# Editing a minibinder against immunity protein 51

How can a helical binder cover exposed hydrophobic side chains while also satisfying the acidic and polar groups beside them? That was the problem posed by this site on immunity protein 51 of a polymorphic toxin system from Hyphomicrobiales.

Target sequence: MSRYTITLLKGERTDDEAVIGFDPPLRTFFLQGFDTDDDFGSPEIWLGTLLEEFPTLEGVIEAARRQGYEVRGLERADMIALLAEAGHDYEPSIAEKLGFIL

Starting binder: SRLMKYLKEIAKIVKEIKETEDPEEAYANLLELAKMIELAREATDDEDLVHFLQALLHATKNEFAERFGEEGEEAQRAVMAQ

Predicted complex (target, then binder):
């Protein structure tokens, strides 16, 4: 799994420790930002929690935008590395084999 | 292995959450799911598996909220008050 630090904007709020990445067990791009006091440790935004939910980087970024978030600070070199990781063939994870289908 | 035992228990708890019609039982099991995922996290150094389990917890919580709505919020408050 790769993770790259980005900046998320929501209105006048800024999170400069937000994360974008690729999750091999789920085969999805994911995006997380804005820490919370949630009992389960969930951030305010977390996209990419379902099997194959966001197969493209553009898809997860557009989903964030539709919720009012703007993504900044994803460097070209990091984007290239992220896309290369997402381009691998991945075998079904142990969790998939055990039937964790959501 | 100890990890495999935890993963099988996690699968069971997720199934129970999805199958119950009692929001208090569902929420109590959601708390148990969180505890079991923490045990699994302590039993492995596979960061990809850990991230998957945390995503599973988040998705299961969201399904609970969508399924039960206001009754789920009342159930959460009732369980947390115990």

Every structure here was predicted, and every outcome came from scoring a modelled interface rather than from measurement. Each candidate was made from the parent, the best design at that point. Residues belong to the binder unless labelled as the target's.

## A11L/F52V

This candidate scored about level with the parent and was not kept. In helix 1, L11 met target F100, as alanine had. In helix 3, F52 had reached target P25, L26, A95 and F100, whereas valine reached only target P25. The large ring appeared dispensable, although new contacts, including hydrogen bonds from Y27 and Q76 to target D39, may have offset its loss.

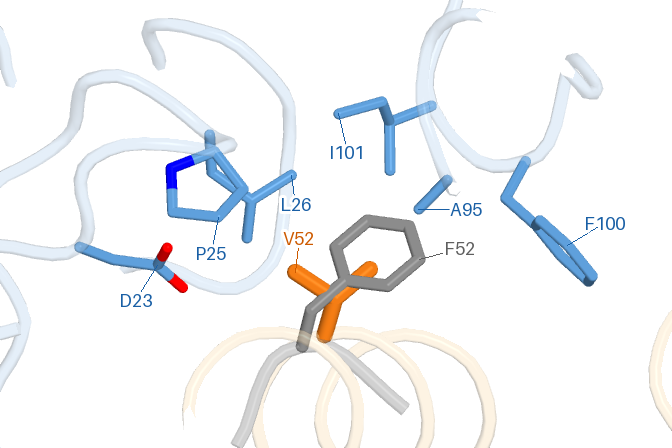
F52V is shown with the old side chain gray, the new one orange, and target residues including P25, L26 and F100 blue. In every panel, a dashed line is a polar contact in that particular model; a bond that most other predictions lack is treated as absent in the text.

## F52A/H58Y

The pair scored far above the parent. A52 retained only the contact with target P25. Farther along helix 3, H58 had hydrogen-bonded to target S42 and rested against target W46 and T49. Tyrosine kept that packing and hydrogen-bonded instead to the backbone of target P43, E44 and W46. Its longer reach and hydroxyl plausibly suited this exposed backbone, though neither edit was tested alone. Both were carried forward.

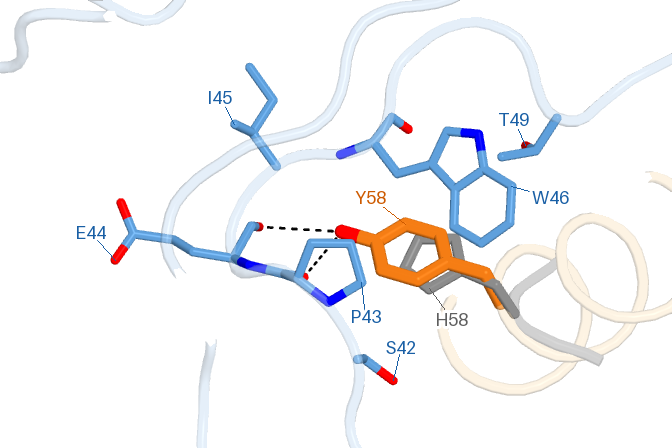
H58Y is shown with target S42, P43, E44, W46 and T49.

## L30W/Y58Q

These edits scored far below the new parent. In helix 2, W30 preserved leucine's contact with target F40, but Y27 and L57 lost theirs. Q58 bonded to target S42 and gave up tyrosine's backbone bonds. Either that loss or crowding around target F40 could have been responsible.

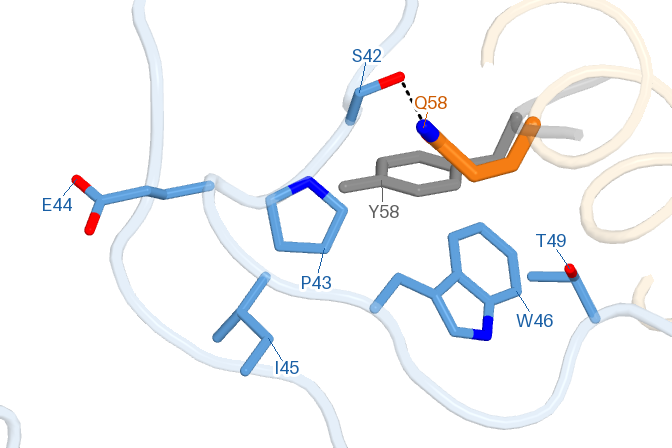
Y58Q appears beside target S42, P43, E44 and W46.

## H51K/Q54Y

The score fell far below the parent's. In helix 3, H51 had hydrogen-bonded to target D23 among target M1, F30 and W46, while Q54 lay against target W46. The candidate could not be placed reliably, so its contacts were unknown. Flexible lysine may have been a poor substitute for a compact polar ring.

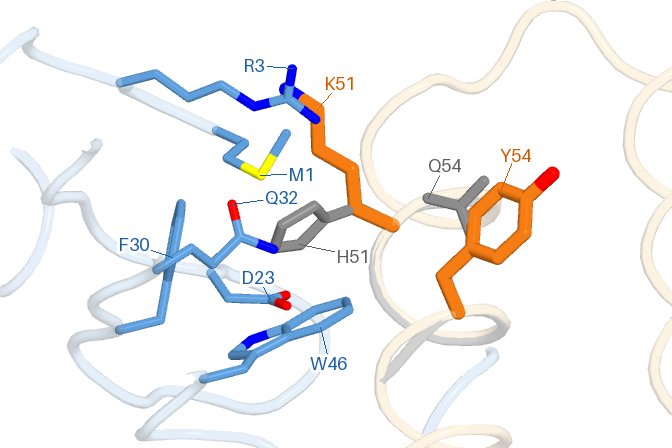
H51K/Q54Y is overlaid on the parent's pose near target D23, F30 and W46.

## A52K/Y58L

This candidate scored far below the parent, with no dependable binding geometry. Leucine could not supply tyrosine's side-chain hydrogen bonds, and lysine put a charge where alanine had met nonpolar target P25. Both were plausible costs.

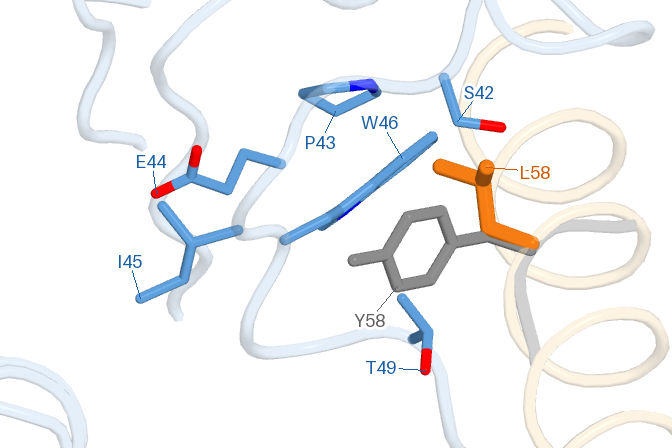
Y58L is laid onto the parent's pose beside target P43, E44 and W46.

## D48R/A55H

Together these scored far below the parent, and the modelled complex was uncertain. At the start of helix 3, D48 had bonded to the backbone of target M1, while A55 sat against target W46 and T49. Reversing the charge at one position or enlarging the other may have spoiled the fit.

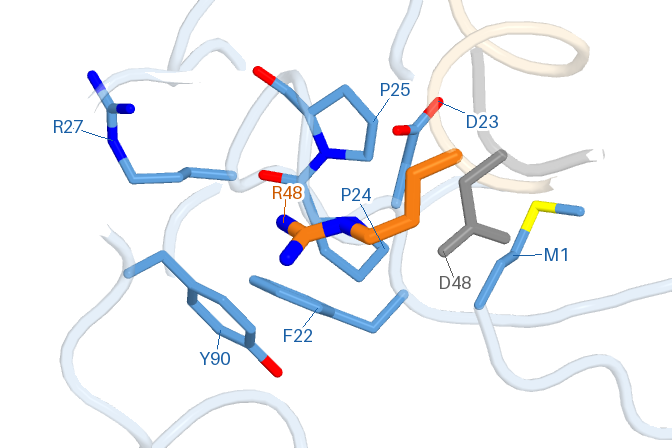
D48R is superimposed on the parent's pose near target M1, P24 and P25.

## L31W/K61L

The pair scored far below the parent and yielded no trustworthy placement. L31 and K61 had both touched target F40, and K61 also formed a salt bridge with target D38. Leucine could not maintain that charge pairing, while tryptophan might have crowded the target loop.

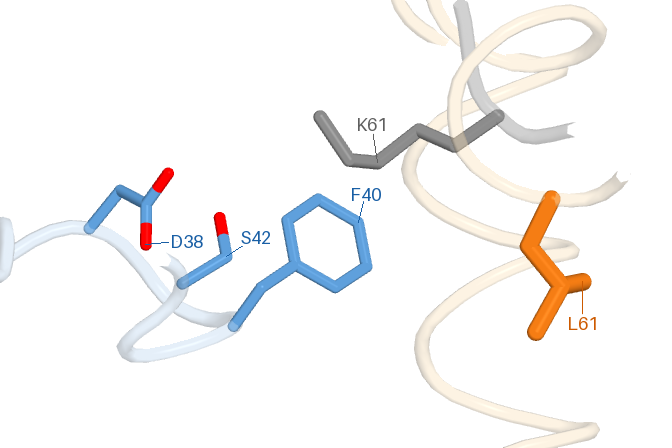
K61L is shown with target D38, F40 and S42.

## D48E/L53E

This candidate scored below the parent. E48 kept the bond to the target M1 backbone and added contact with target P24. Position 53, previously without a steady partner, now set glutamate against target F100, and Y58 lost its bond to target P43. A carboxylate beside a hydrophobic ring seemed the likelier cost, but the edits were not separated.

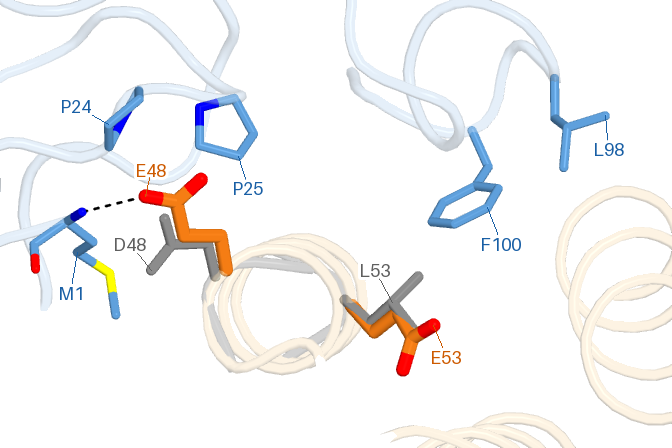
D48E/L53E appears with target M1, P24, P25 and F100.

## K15I/K61H

The result was a score far below the parent's, without a credible docked arrangement. K15 in helix 1 had made no consistent target contact. Histidine, shorter than lysine and mostly neutral, probably could not replace K61's salt bridge to target D38.

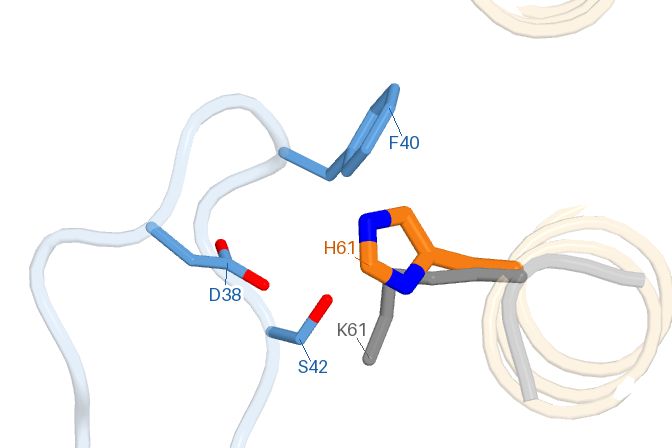
K61H is overlaid on the parent's pose beside target D38, F40 and S42.

## A34L/L49W

These edits scored far below the parent. L34 still met target F40, and W49 extended leucine's contact with target I94 to target A95. Y58, however, lost its hydrogen bonds to the target backbone. Added bulk may have shifted the binder enough to disrupt polar contacts some distance away.

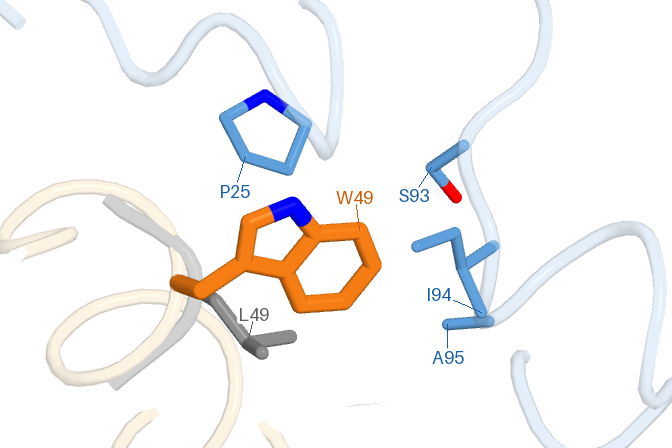
L49W is shown near target P25, I94 and A95.

## L30I/A55L

This pair landed far below the parent in score, and its position on the target was unresolved. L30 had lain against target F40, and branching near the backbone could have altered that fit. Leucine at 55 may have overfilled the space beside target W46 and T49.

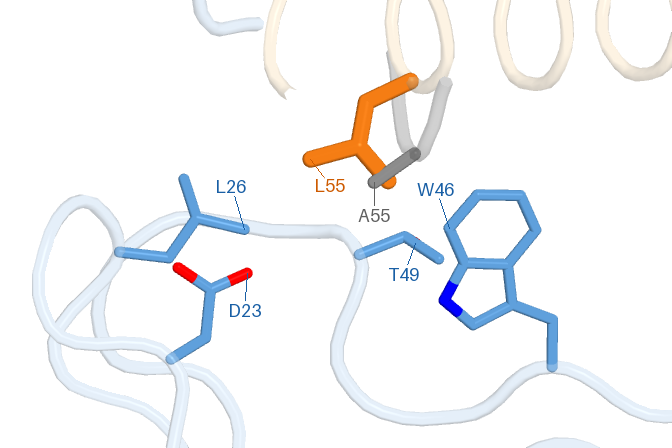
A55L appears among target D23, L26, W46 and T49.

## A55Q/K61T

The candidate scored far below the parent and gave no reliable complex. Glutamine, like histidine and leucine before it, enlarged the small residue facing target W46 and T49. Threonine also removed the charge that had paired with target D38, so size at 55 was only one possible explanation.

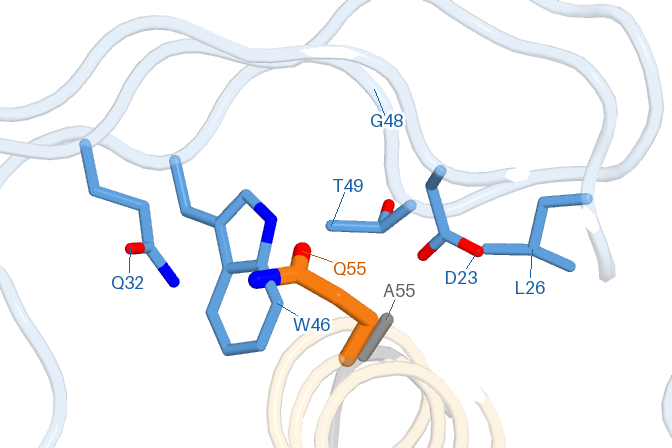
A55Q is laid onto the parent's pose near target W46 and T49.

## A52G/Q54N

The combination scored far below the parent, leaving the binding mode uncertain. A52 had touched target P25, and Q54 target W46. Shortening both may have removed useful packing, and glycine could also have loosened helix 3.

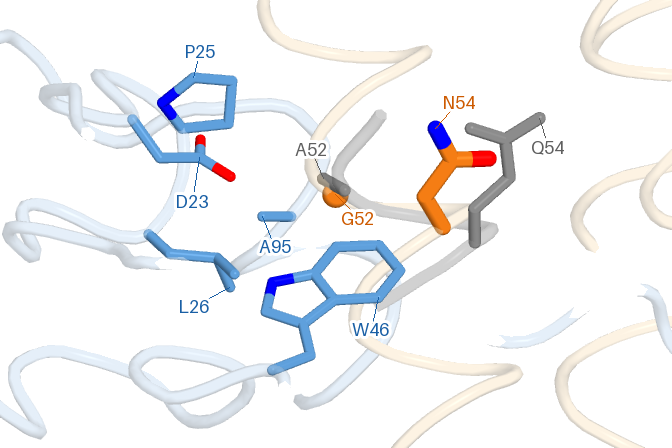
A52G/Q54N is superimposed on the parent's pose with target P25, L26 and W46.

## H51F/A59K

This candidate scored far below the parent. F51 kept histidine's packing partners but lay against target D23 without a hydrogen bond, and D48 came close to that same acid. K59 bonded to the target T49 backbone and met target L50, where alanine had only grazed both. An unsatisfied carboxylate and charge repulsion may have outweighed those gains.

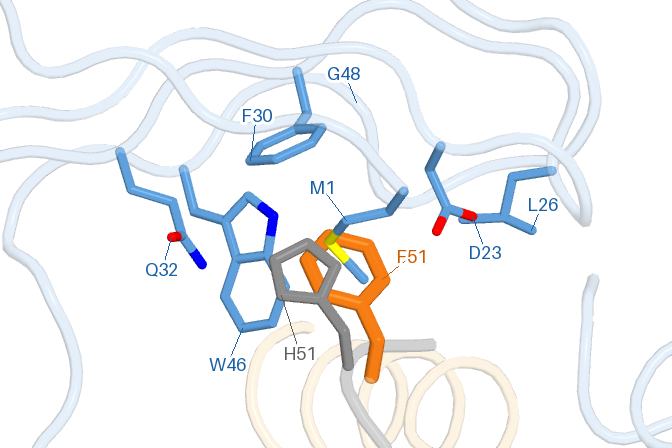
H51F is shown with target M1, D23, F30 and W46.

## E16K/T60I

The pair scored far above the parent, and both edits were carried forward. Position 16 in helix 1 had no steady target contact before or after. In helix 3, I60 just brushed target L102, where threonine had lacked a consistent partner, and A52 gained contact with target L26. These small changes did not explain so large a gain. Better helix stability or charge balance was possible but untested.

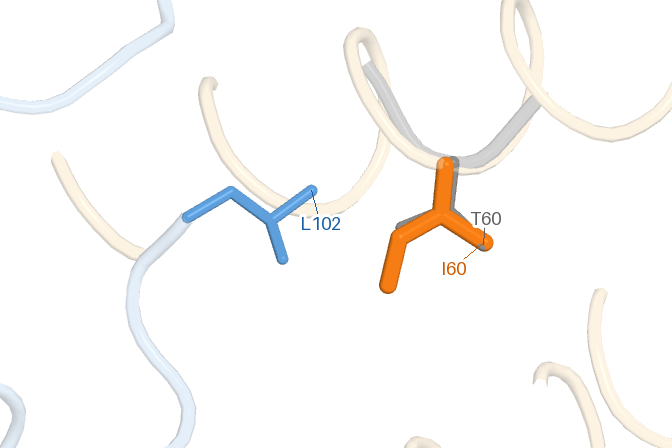
T60I appears beside target L102.

## M4R/L30P

Against the updated parent, this candidate scored far below, with no convincing placement. M4 had covered target I94 and L98, a hydrophobic patch that probably suited arginine poorly. Proline may have distorted helix 2 where L30 had met target F40.

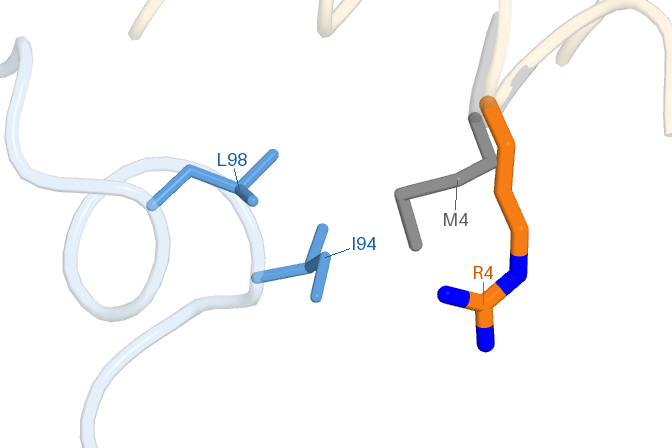
M4R is overlaid on the parent's pose near target I94 and L98.

## F52A/H58Y with E16K/T60I

The best design carried E16K/F52A/H58Y/T60I. It scored far above the starting binder, and its interface was predicted with confidence.

Final binder: SRLMKYLKEIAKIVKKIKETEDPEEAYANLLELAKMIELAREATDDEDLVHALQALLYAIKNEFAERFGEEGEEAQRAVMAQ

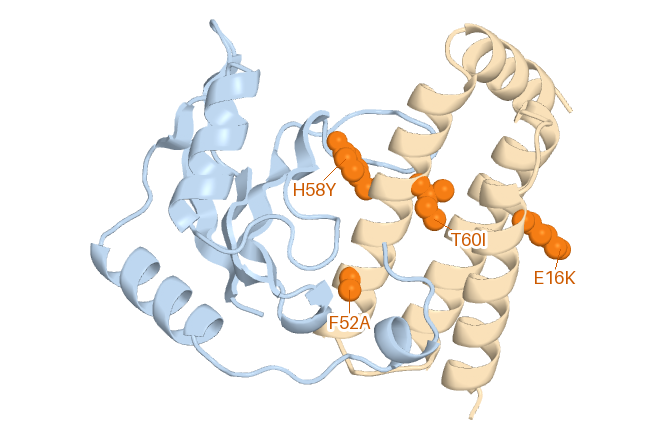
The final complex is shown with the target pale blue, the binder pale orange, and side chains that differ from the start as orange spheres.

## What the predictions favored

Because edits came in pairs, preferences at single positions remained inferences. Helix 3 carried the core of the interface. There the predictions favored tyrosine at 58 to reach the target backbone, a hydrogen-bonding ring at 51 for target D23, and lysine at 61 for target D38. Alanine suited position 55 against target W46 and T49 and sufficed at 52, while D48 bonded to the target M1 backbone. I60 and K16 were favored together, for unclear reasons.

Hydrophobic contacts flanked this core. Y27, L30, L31, A34 and L57 surrounded target F40, while M4, L7, I10, A11, L49, L53 and L56 covered the patch formed by target I94, L98 and F100. The predictions disfavored candidates that added bulk at 55 or around target F40, placed charge against nonpolar surface, put proline or glycine into contacting helices, or gave up the polar bonds of H51, Y58 or K61.